# A minibinder against a DNA-directed RNA polymerase subunit

The target was a DNA-directed RNA polymerase subunit from Pentapetalae.

Target sequence: MLIQDMFFEVELQRNVKLHARNLNKNGLVSQTSILACLLKDLFKEKASEDHGYFLAVTSLRSIGKCDVIDESGNMVFTVVFTCRTFKPFKGEVLQGVVRYISQHGVFLRCGPVRNAFLSAWKMSNYQYIPGAKPVFISDELSKIEKDVVVCFLVLAVRWINASRDFEMLASVDADSLGPVSLPGSDELDL

Starting binder: MTEREILAFTMVMYNLYMDIELKEINAEEFLKESGLNKKELKKVVQLVREEEGENKKLDEIEKQL

The predicted pose of the binder on its target:
């Protein structure tokens, strides 16, 4: 089973509004102007609950005729396109980078998802060590510290409508989970 | 525009609007990931410049080409 389960290719439709200033010197609207406006709309939208984060437009399927023209010169195009998206799911195993550590747990960033929390309760083999550089240390001396890559299980996913963002709860309570070893690049041969 | 050019246009636009929190654009990596050659990427950068105007990030990409 590949890690592709959270990446999707979806066909979407959006009404793209262009202003008169988007006309070229011939008074026409170019495909690139429509694509640019579509992308700006998608980046502002950021994500949807159903499809996850919008990552890229991969093709333009159709651009409908302008159906609505008001007296200010605004134009609306119905655009059908394909979009690459990322949506996190409960039960998946992901890798994230530690951003911040407190006694209550570890905050991770995982690709487009900025809000992943690894609770201290889900690090049962780890002990919190406070200080200027806080760390969780396991019985086997593995360390979860700032900027370390951690392999974790997604216990829960929540959509936050106000911020148009997903939040994840994480766990490392399994043998295969936890900090991923940094590449051993110690070259002993000189 | 071809599908490769649409994807590249999207990636350049993403860099302009969201890149502060992402890795800096390296033109060689971008060419590798997109499958474009240098001419094609120069075309895409120019298309973005025509739509968005002058931008230091576009200049940086072109300098690597």
């Amino acid at each position: 089973m590949l890690i592709q389960d959270m990446f999707f290719e979806v066909e979407l439709q959006r009404n793209v509004k262009l202003h008169a200033r988007n006309l070229n010197k011939n008074g026409l609207v170019s495909q690139t102007s429509i694509l640019a406006c579509l992308l700006k709309d998608l980046f502002k939208e950021k994500a949807s609950e159903d499809h996850g984060y919008f990552l890229a437009v991969t093709s333009l399927r159709s651009i409908g005729k302008c159906d609505v023209i008001d007296e200010s010169g605004n134009m609306v195009f119905t655009v059908v396109f394909t979009c690459r998206t990322f949506k996190p799911f409960k039960g998946e195993v992901l890798q994230g980078v530690v951003r911040y550590i407190s006694q209550h747990g570890v905050f991770l960033r995982c690709g487009p998802v900025r809000n992943a929390f690894l609770s201290a309760w889900k690090m049962s083999n780890y002990q919190y060590i406070p200080g200027a550089k806080p760390v969780f240390i396991s019985d086997e001396l593995s360390k979860i510290e700032k900027d370390v890559v951690v392999c974790f299980l997604v216990l829960a996913v929540r959509w936050i409508n106000a911020s148009r963002d997903f939040e994840m709860l994480a766990s490392v309570d399994a043998d295969s989970l936890g900090p991923v070893s940094l590449p051993g690049s110690d070259e002993l041969d000189l | 525009m071809t599908e490769r050019e649409i994807l590249a246009f999207t990636m350049v636009m993403y860099n302009l609007y969201m890149d502060i929190e992402l890795k800096e654009i390296n033109a060689e990596e971008f060419l590798k990931e997109s499958g474009l050659n240098k001419k094609e990427l120069k075309k895409v950068v120019q298309l973005v410049r025509e739509e968005e105007g002058e931008n230091k990030k576009l200049d940086e990409i072109e300098k690597q080409l």

All structures here were predicted and all changes in binding were computed from them, with nothing measured.

## The first helix and the N-terminus

The first mutant, Y14F+Y17E, was computed to be strongly unfavorable against the starting binder, which served as the reference until a better design replaced it. Both binder tyrosines had rested against the target's F43, and Y17 also lay along the target's K40. The mutant could not be placed reliably on the target, so its contacts were unknown. Losing a hydroxyl at 14 or trading a ring for a charge at 17 could have been responsible.

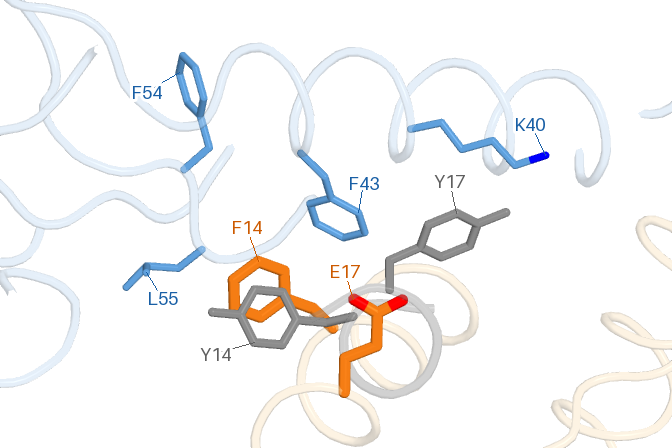
Y14F+Y17E laid onto the earlier design's pose, with old side chains in gray, new ones in orange, and target residues K40, F43, F54 and L55 in blue. Each close-up shows one of several predicted models, with close polar atoms joined by dashes; a bond that most other predictions lack is treated as absent in the text.

M1F+I6F also came out as strongly unfavorable in the calculation. The binder's M1 had touched the target's T32 and L35 and made a backbone hydrogen bond to its Q31, while I6 sat among target residues L35, V57, S59 and L60. Again no trustworthy pose emerged. A rigid ring may have been too bulky at either position, but the two changes could not be judged separately.

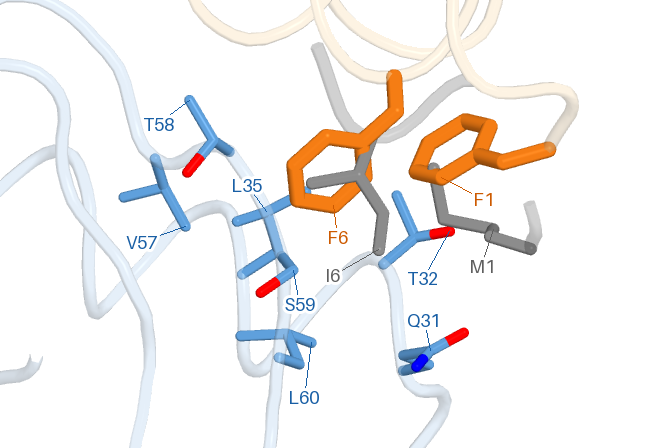
M1F+I6F with target residues Q31, T32, L35, V57, T58, S59 and L60.

## The second helix

K32R was computed to be favorable and became the reference. Neither lysine nor arginine at this position in the binder's second helix kept a consistent contact with the target, so the contacts did not explain the gain.

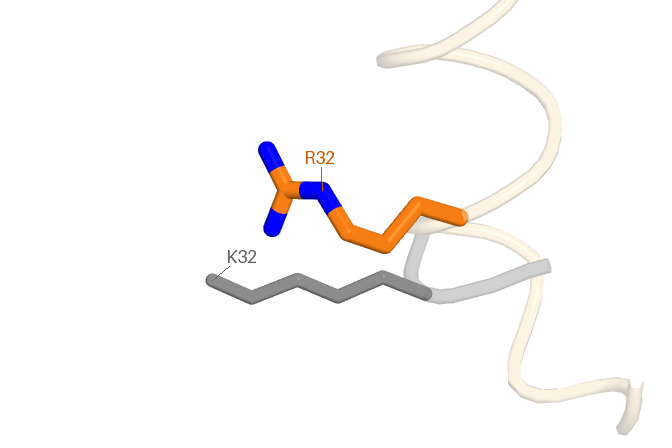
K32R, with no target residue near enough to be drawn.

## Along the target's strand

The model rated T10S strongly favorable, and it joined K32R in the reference. Like threonine, serine in the middle of the binder's first helix nestled against the target's L39 and A56 and hydrogen-bonded to the backbone of its V57. The differences lay elsewhere: binder Y14 reached target L55 and binder E52 settled against target K40, while binder M13 left target F43. Removing a methyl group while keeping the hydroxyl may have let the helix sit more comfortably against the strand.

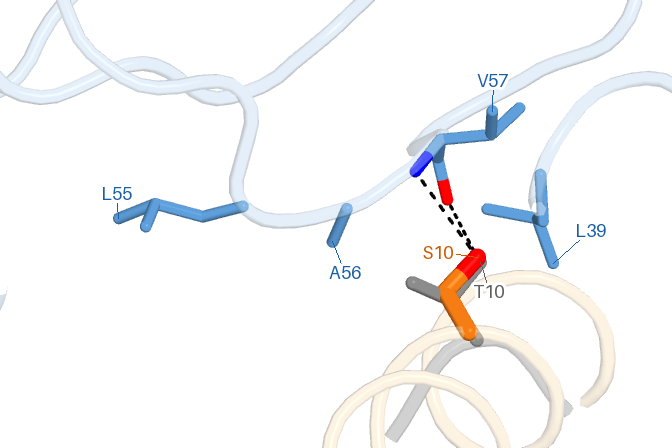
T10S with target residues L39, L55, A56 and V57.

For E3T, the computed effect was strongly unfavorable. The binder's E3 had leaned on the target's S59, and with threonine there the model found no dependable placement. Threonine is shorter and branches at its beta carbon, so it may have both lacked the reach and suited the helix less well. It also lacks the negative charge that tends to stabilize a helix's first turn.

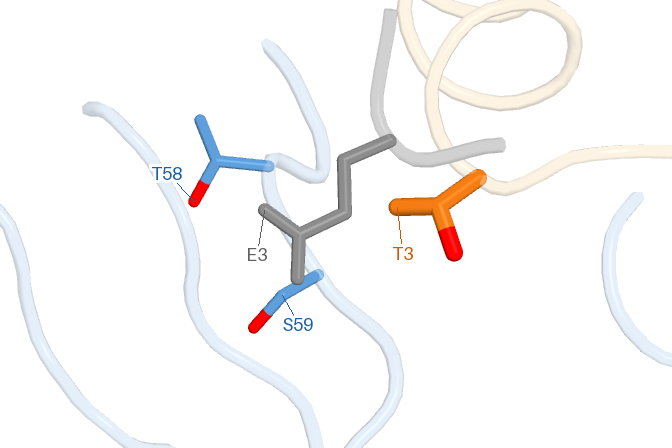
E3T beside target residues T58 and S59.

E3I+E21L was likewise predicted to be highly unfavorable. The binder shifted, and its I3 only grazed the target's T58 where E3 had met S59. In a binder loop, E21 had formed a salt bridge with the target's R114, whereas leucine found no lasting partner. Another uncharged, beta-branched residue at position 3 fitted the pattern of E3T, though the lost salt bridge could also have mattered.

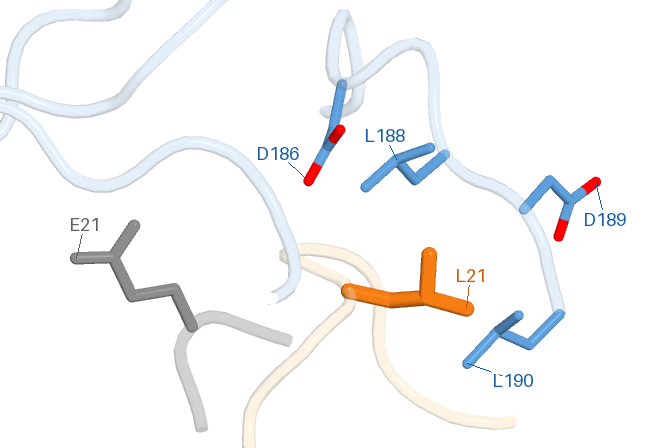
E21L, with the old binder laid onto the new pose, and target residues D186, L188, D189 and L190.

## Along the target's helix

E51Y was computed to be roughly neutral and was not kept. From the binder's third helix, E51 had contacted the target's T32, S33 and A36 and hydrogen-bonded to S33. Tyrosine gave up T32 and that bond but extended to the target's C37 and K40, while binder E52 stopped resting against K40. The new surface covered by the ring may have about offset these losses.

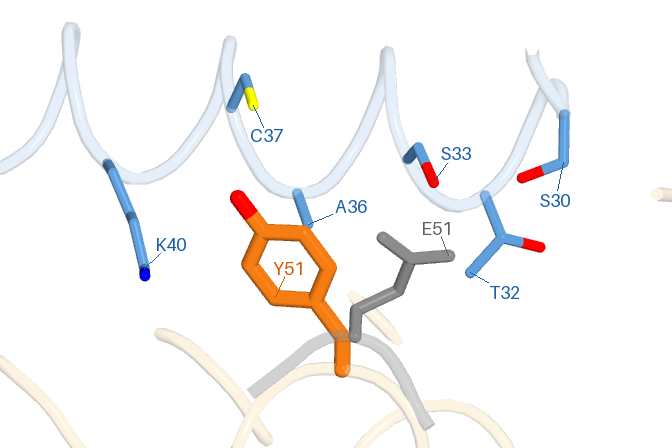
E51Y with target residues S30, T32, S33, A36, C37 and K40.

The calculation found M13W+I20W strongly unfavorable. At binder position 13, tryptophan still met the target's A36 and L39 but exchanged K40 for F43. The binder's I20 had only brushed target R114, whereas W20 lay against target R109, G111 and P112. Meanwhile, the salt bridges from binder E21 to target R114 and from binder E52 to target K40 disappeared. One or both large rings may have won new contacts at the expense of more useful charge pairs.

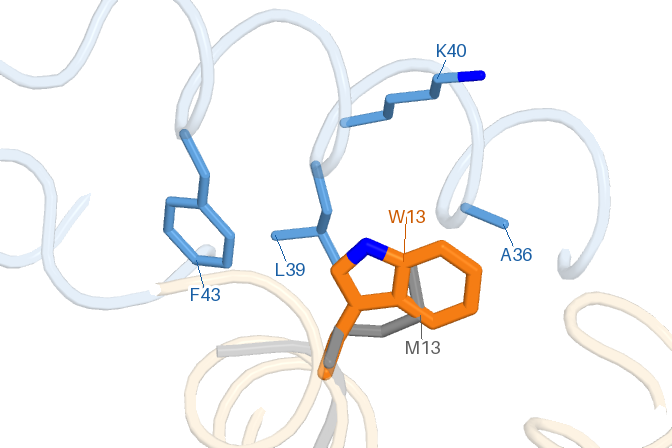
M13W with target residues A36, L39, K40 and F43.

M1Q+Y14L was also computed to be very unfavorable. Glutamine at the binder's N-terminus lost methionine's hold on the target's Q31 and L35, and leucine at 14 kept target F43 but no longer reached L55. The binder moved, bringing its D19 into a backbone hydrogen bond with target R109 and its I20 against target P112, while its E21 lost the salt bridge to target R114. A looser grip at either end of the first helix could have allowed this drift.

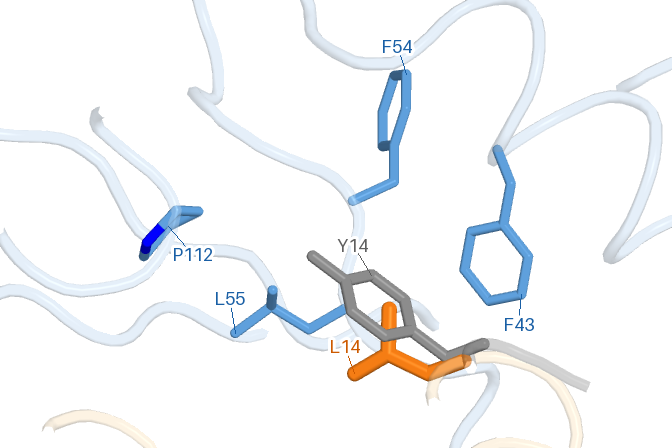
Y14L with target residues F43, F54, L55 and P112.

## Between the target's helix and strand

I6A had a strongly unfavorable computed effect. The binder's isoleucine had fitted against the target's L35, V57 and L60, but alanine made only glancing contact with L35, V57 and T58. Binder M1 also lost its backbone hydrogen bond to target Q31, and a new salt bridge from binder D19 to target R109 did not compensate. Alanine's methyl group was probably too small to cover this hydrophobic patch.

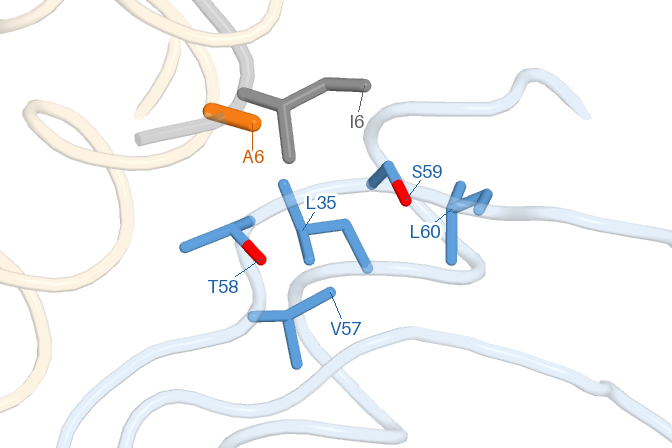
I6A with target residues L35, V57, T58, S59 and L60.

S10M was predicted to be unfavorable by a wide margin. Methionine touched the target's L35, L39 and V57, but serine's hydrogen bond to the V57 backbone was gone. In the altered pose, binder residues L7, M11 and Y14 met target S59, A56 and L39, respectively, while binder M1 lost Q31 and L35 and binder E3 lost S59. The long side chain seemingly could not fit without displacing the helix.

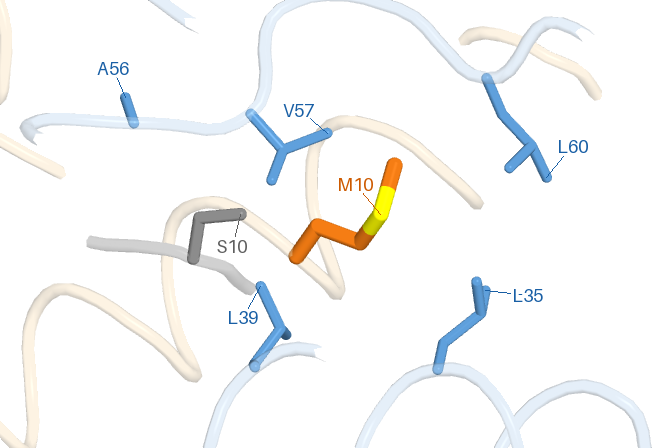
S10M with target residues L35, L39, A56, V57 and L60.

S10D, too, was computed to be strongly unfavorable. Aspartate preserved serine's contacts with the target's L39 and A56, and even a hydrogen bond to the V57 backbone. However, the rearrangements seen with T10S were reversed: binder Y14 left target L55, binder E52 no longer lay against target K40, and binder M13 returned to target F43. Partly burying a charge was a likely additional cost. Together, the variants suggested that position 10 needed a very small, uncharged hydrogen-bonding side chain.

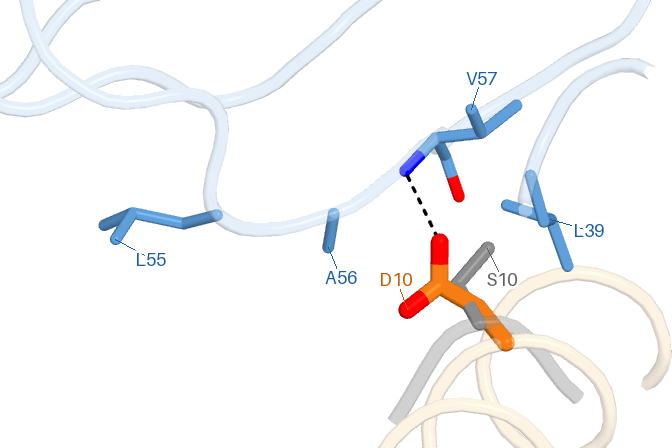
S10D with target residues L39, L55, A56 and V57.

## The flanks of the interface

The prediction for Y17E+E51Y was strongly unfavorable. The binder's Y17 had touched target K40 in the reference, and E17 touched both K40 and F43. Binder Y51 met the target's S33, A36 and C37 without glutamate's hydrogen bond, and binder E52 again ceased to rest on K40. Because E51Y alone had been neutral on this same reference, the penalty pointed to Y17E, by itself or in combination. A carboxylate was plausibly a poor substitute for an aromatic ring beside F43 and the nonpolar stem of K40.

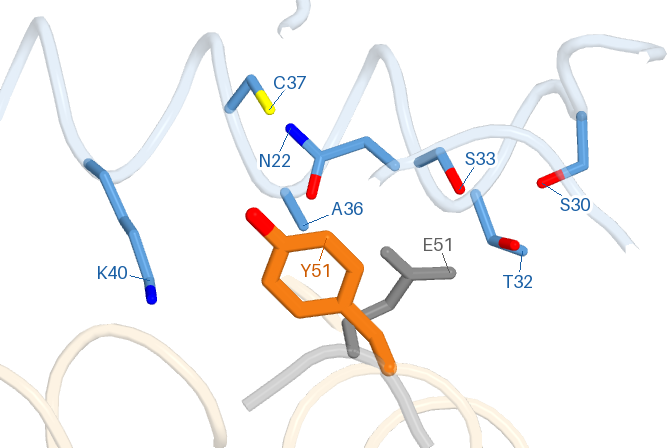
E51Y in the double mutant, with target residues N22, S30, T32, S33, A36, C37 and K40.

E29K+K56E was computed to be favorable, and both changes entered the reference. In the binder's second helix, E29 had had no regular partner, whereas K29 lay against the target's D189. Position 56, in the binder's fourth helix, made no persistent target contact before or after. Replacing a negative charge with a positive one near an aspartate may have helped, but no salt bridge was seen there and neither change was tested alone.

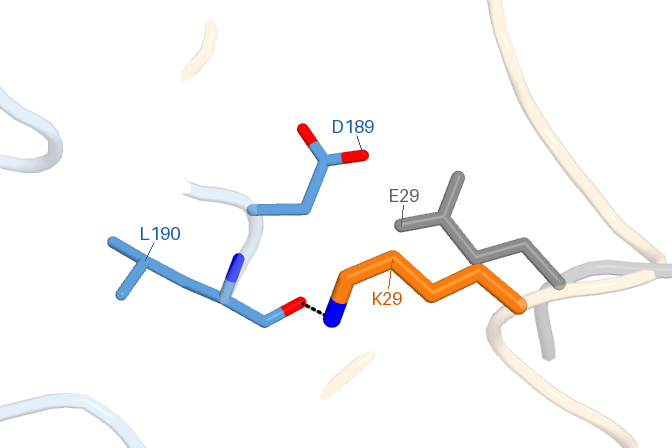
E29K with target residues D189 and L190.

On this updated reference, the model judged E51Y unfavorable, and glutamate stayed. Tyrosine again added the target's C37 and K40, gave up T32 and the hydrogen bond to S33, and cost binder E52 its close fit against K40. The same exchange had been neutral earlier, and the contacts did not account for the difference.

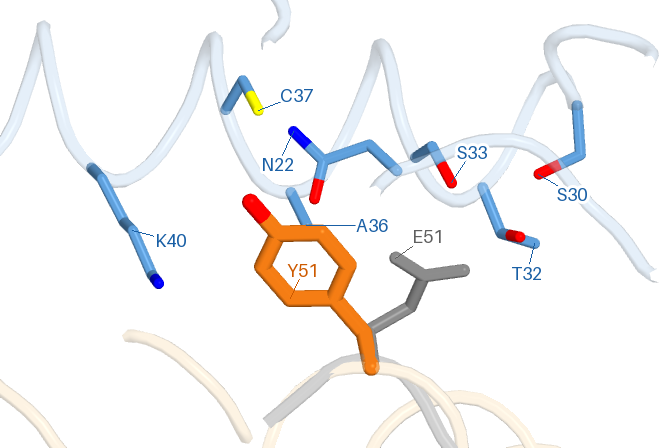
E51Y with target residues N22, S30, T32, S33, A36, C37 and K40.

## The whole interface

The best design carried T10S+E29K+K32R+K56E. It was computed to be strongly favorable relative to the start, and its interface was predicted with confidence.

Final binder: MTEREILAFSMVMYNLYMDIELKEINAEKFLRESGLNKKELKKVVQLVREEEGENEKLDEIEKQL

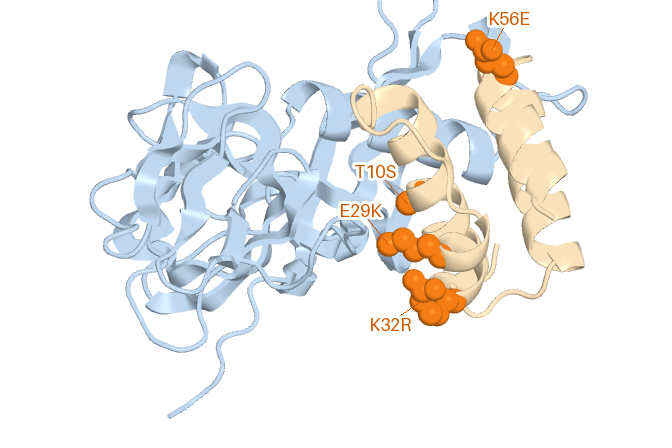
The final complex, with the target in pale blue, the binder in pale orange, and side chains that differ from the start as orange spheres.

The predictions favored a binder whose first helix laid a mostly hydrophobic face across the target's helix and neighboring strand. The clearest preferences were for a substantial aliphatic residue at binder position 6, against target L35, V57 and L60; serine at 10, bonded to the target's V57 backbone; and glutamate at 3, beside target S59. Binder F9 and M13 covered the target's A36 and L39, while binder Y14, Y17 and M18 surrounded its F43. Support for keeping M1, M13 and the tyrosines came only from paired changes, and F9 and M18 were never varied.

Around that core, the favored design matched charges, placing binder E21, E33 and E52 opposite target R114, R84 and K40, and binder K29 near target D189. It also kept binder E51 hydrogen-bonded to target S33, and carried arginine at 32 for reasons the contacts left open. The predictions argued against bulk or negative charge at 10, alanine at 6 and beta-branching at 3. They also disfavored glutamate at 17, on less direct evidence, and offered no reward for large rings that gained contact by sacrificing hydrogen bonds or salt bridges.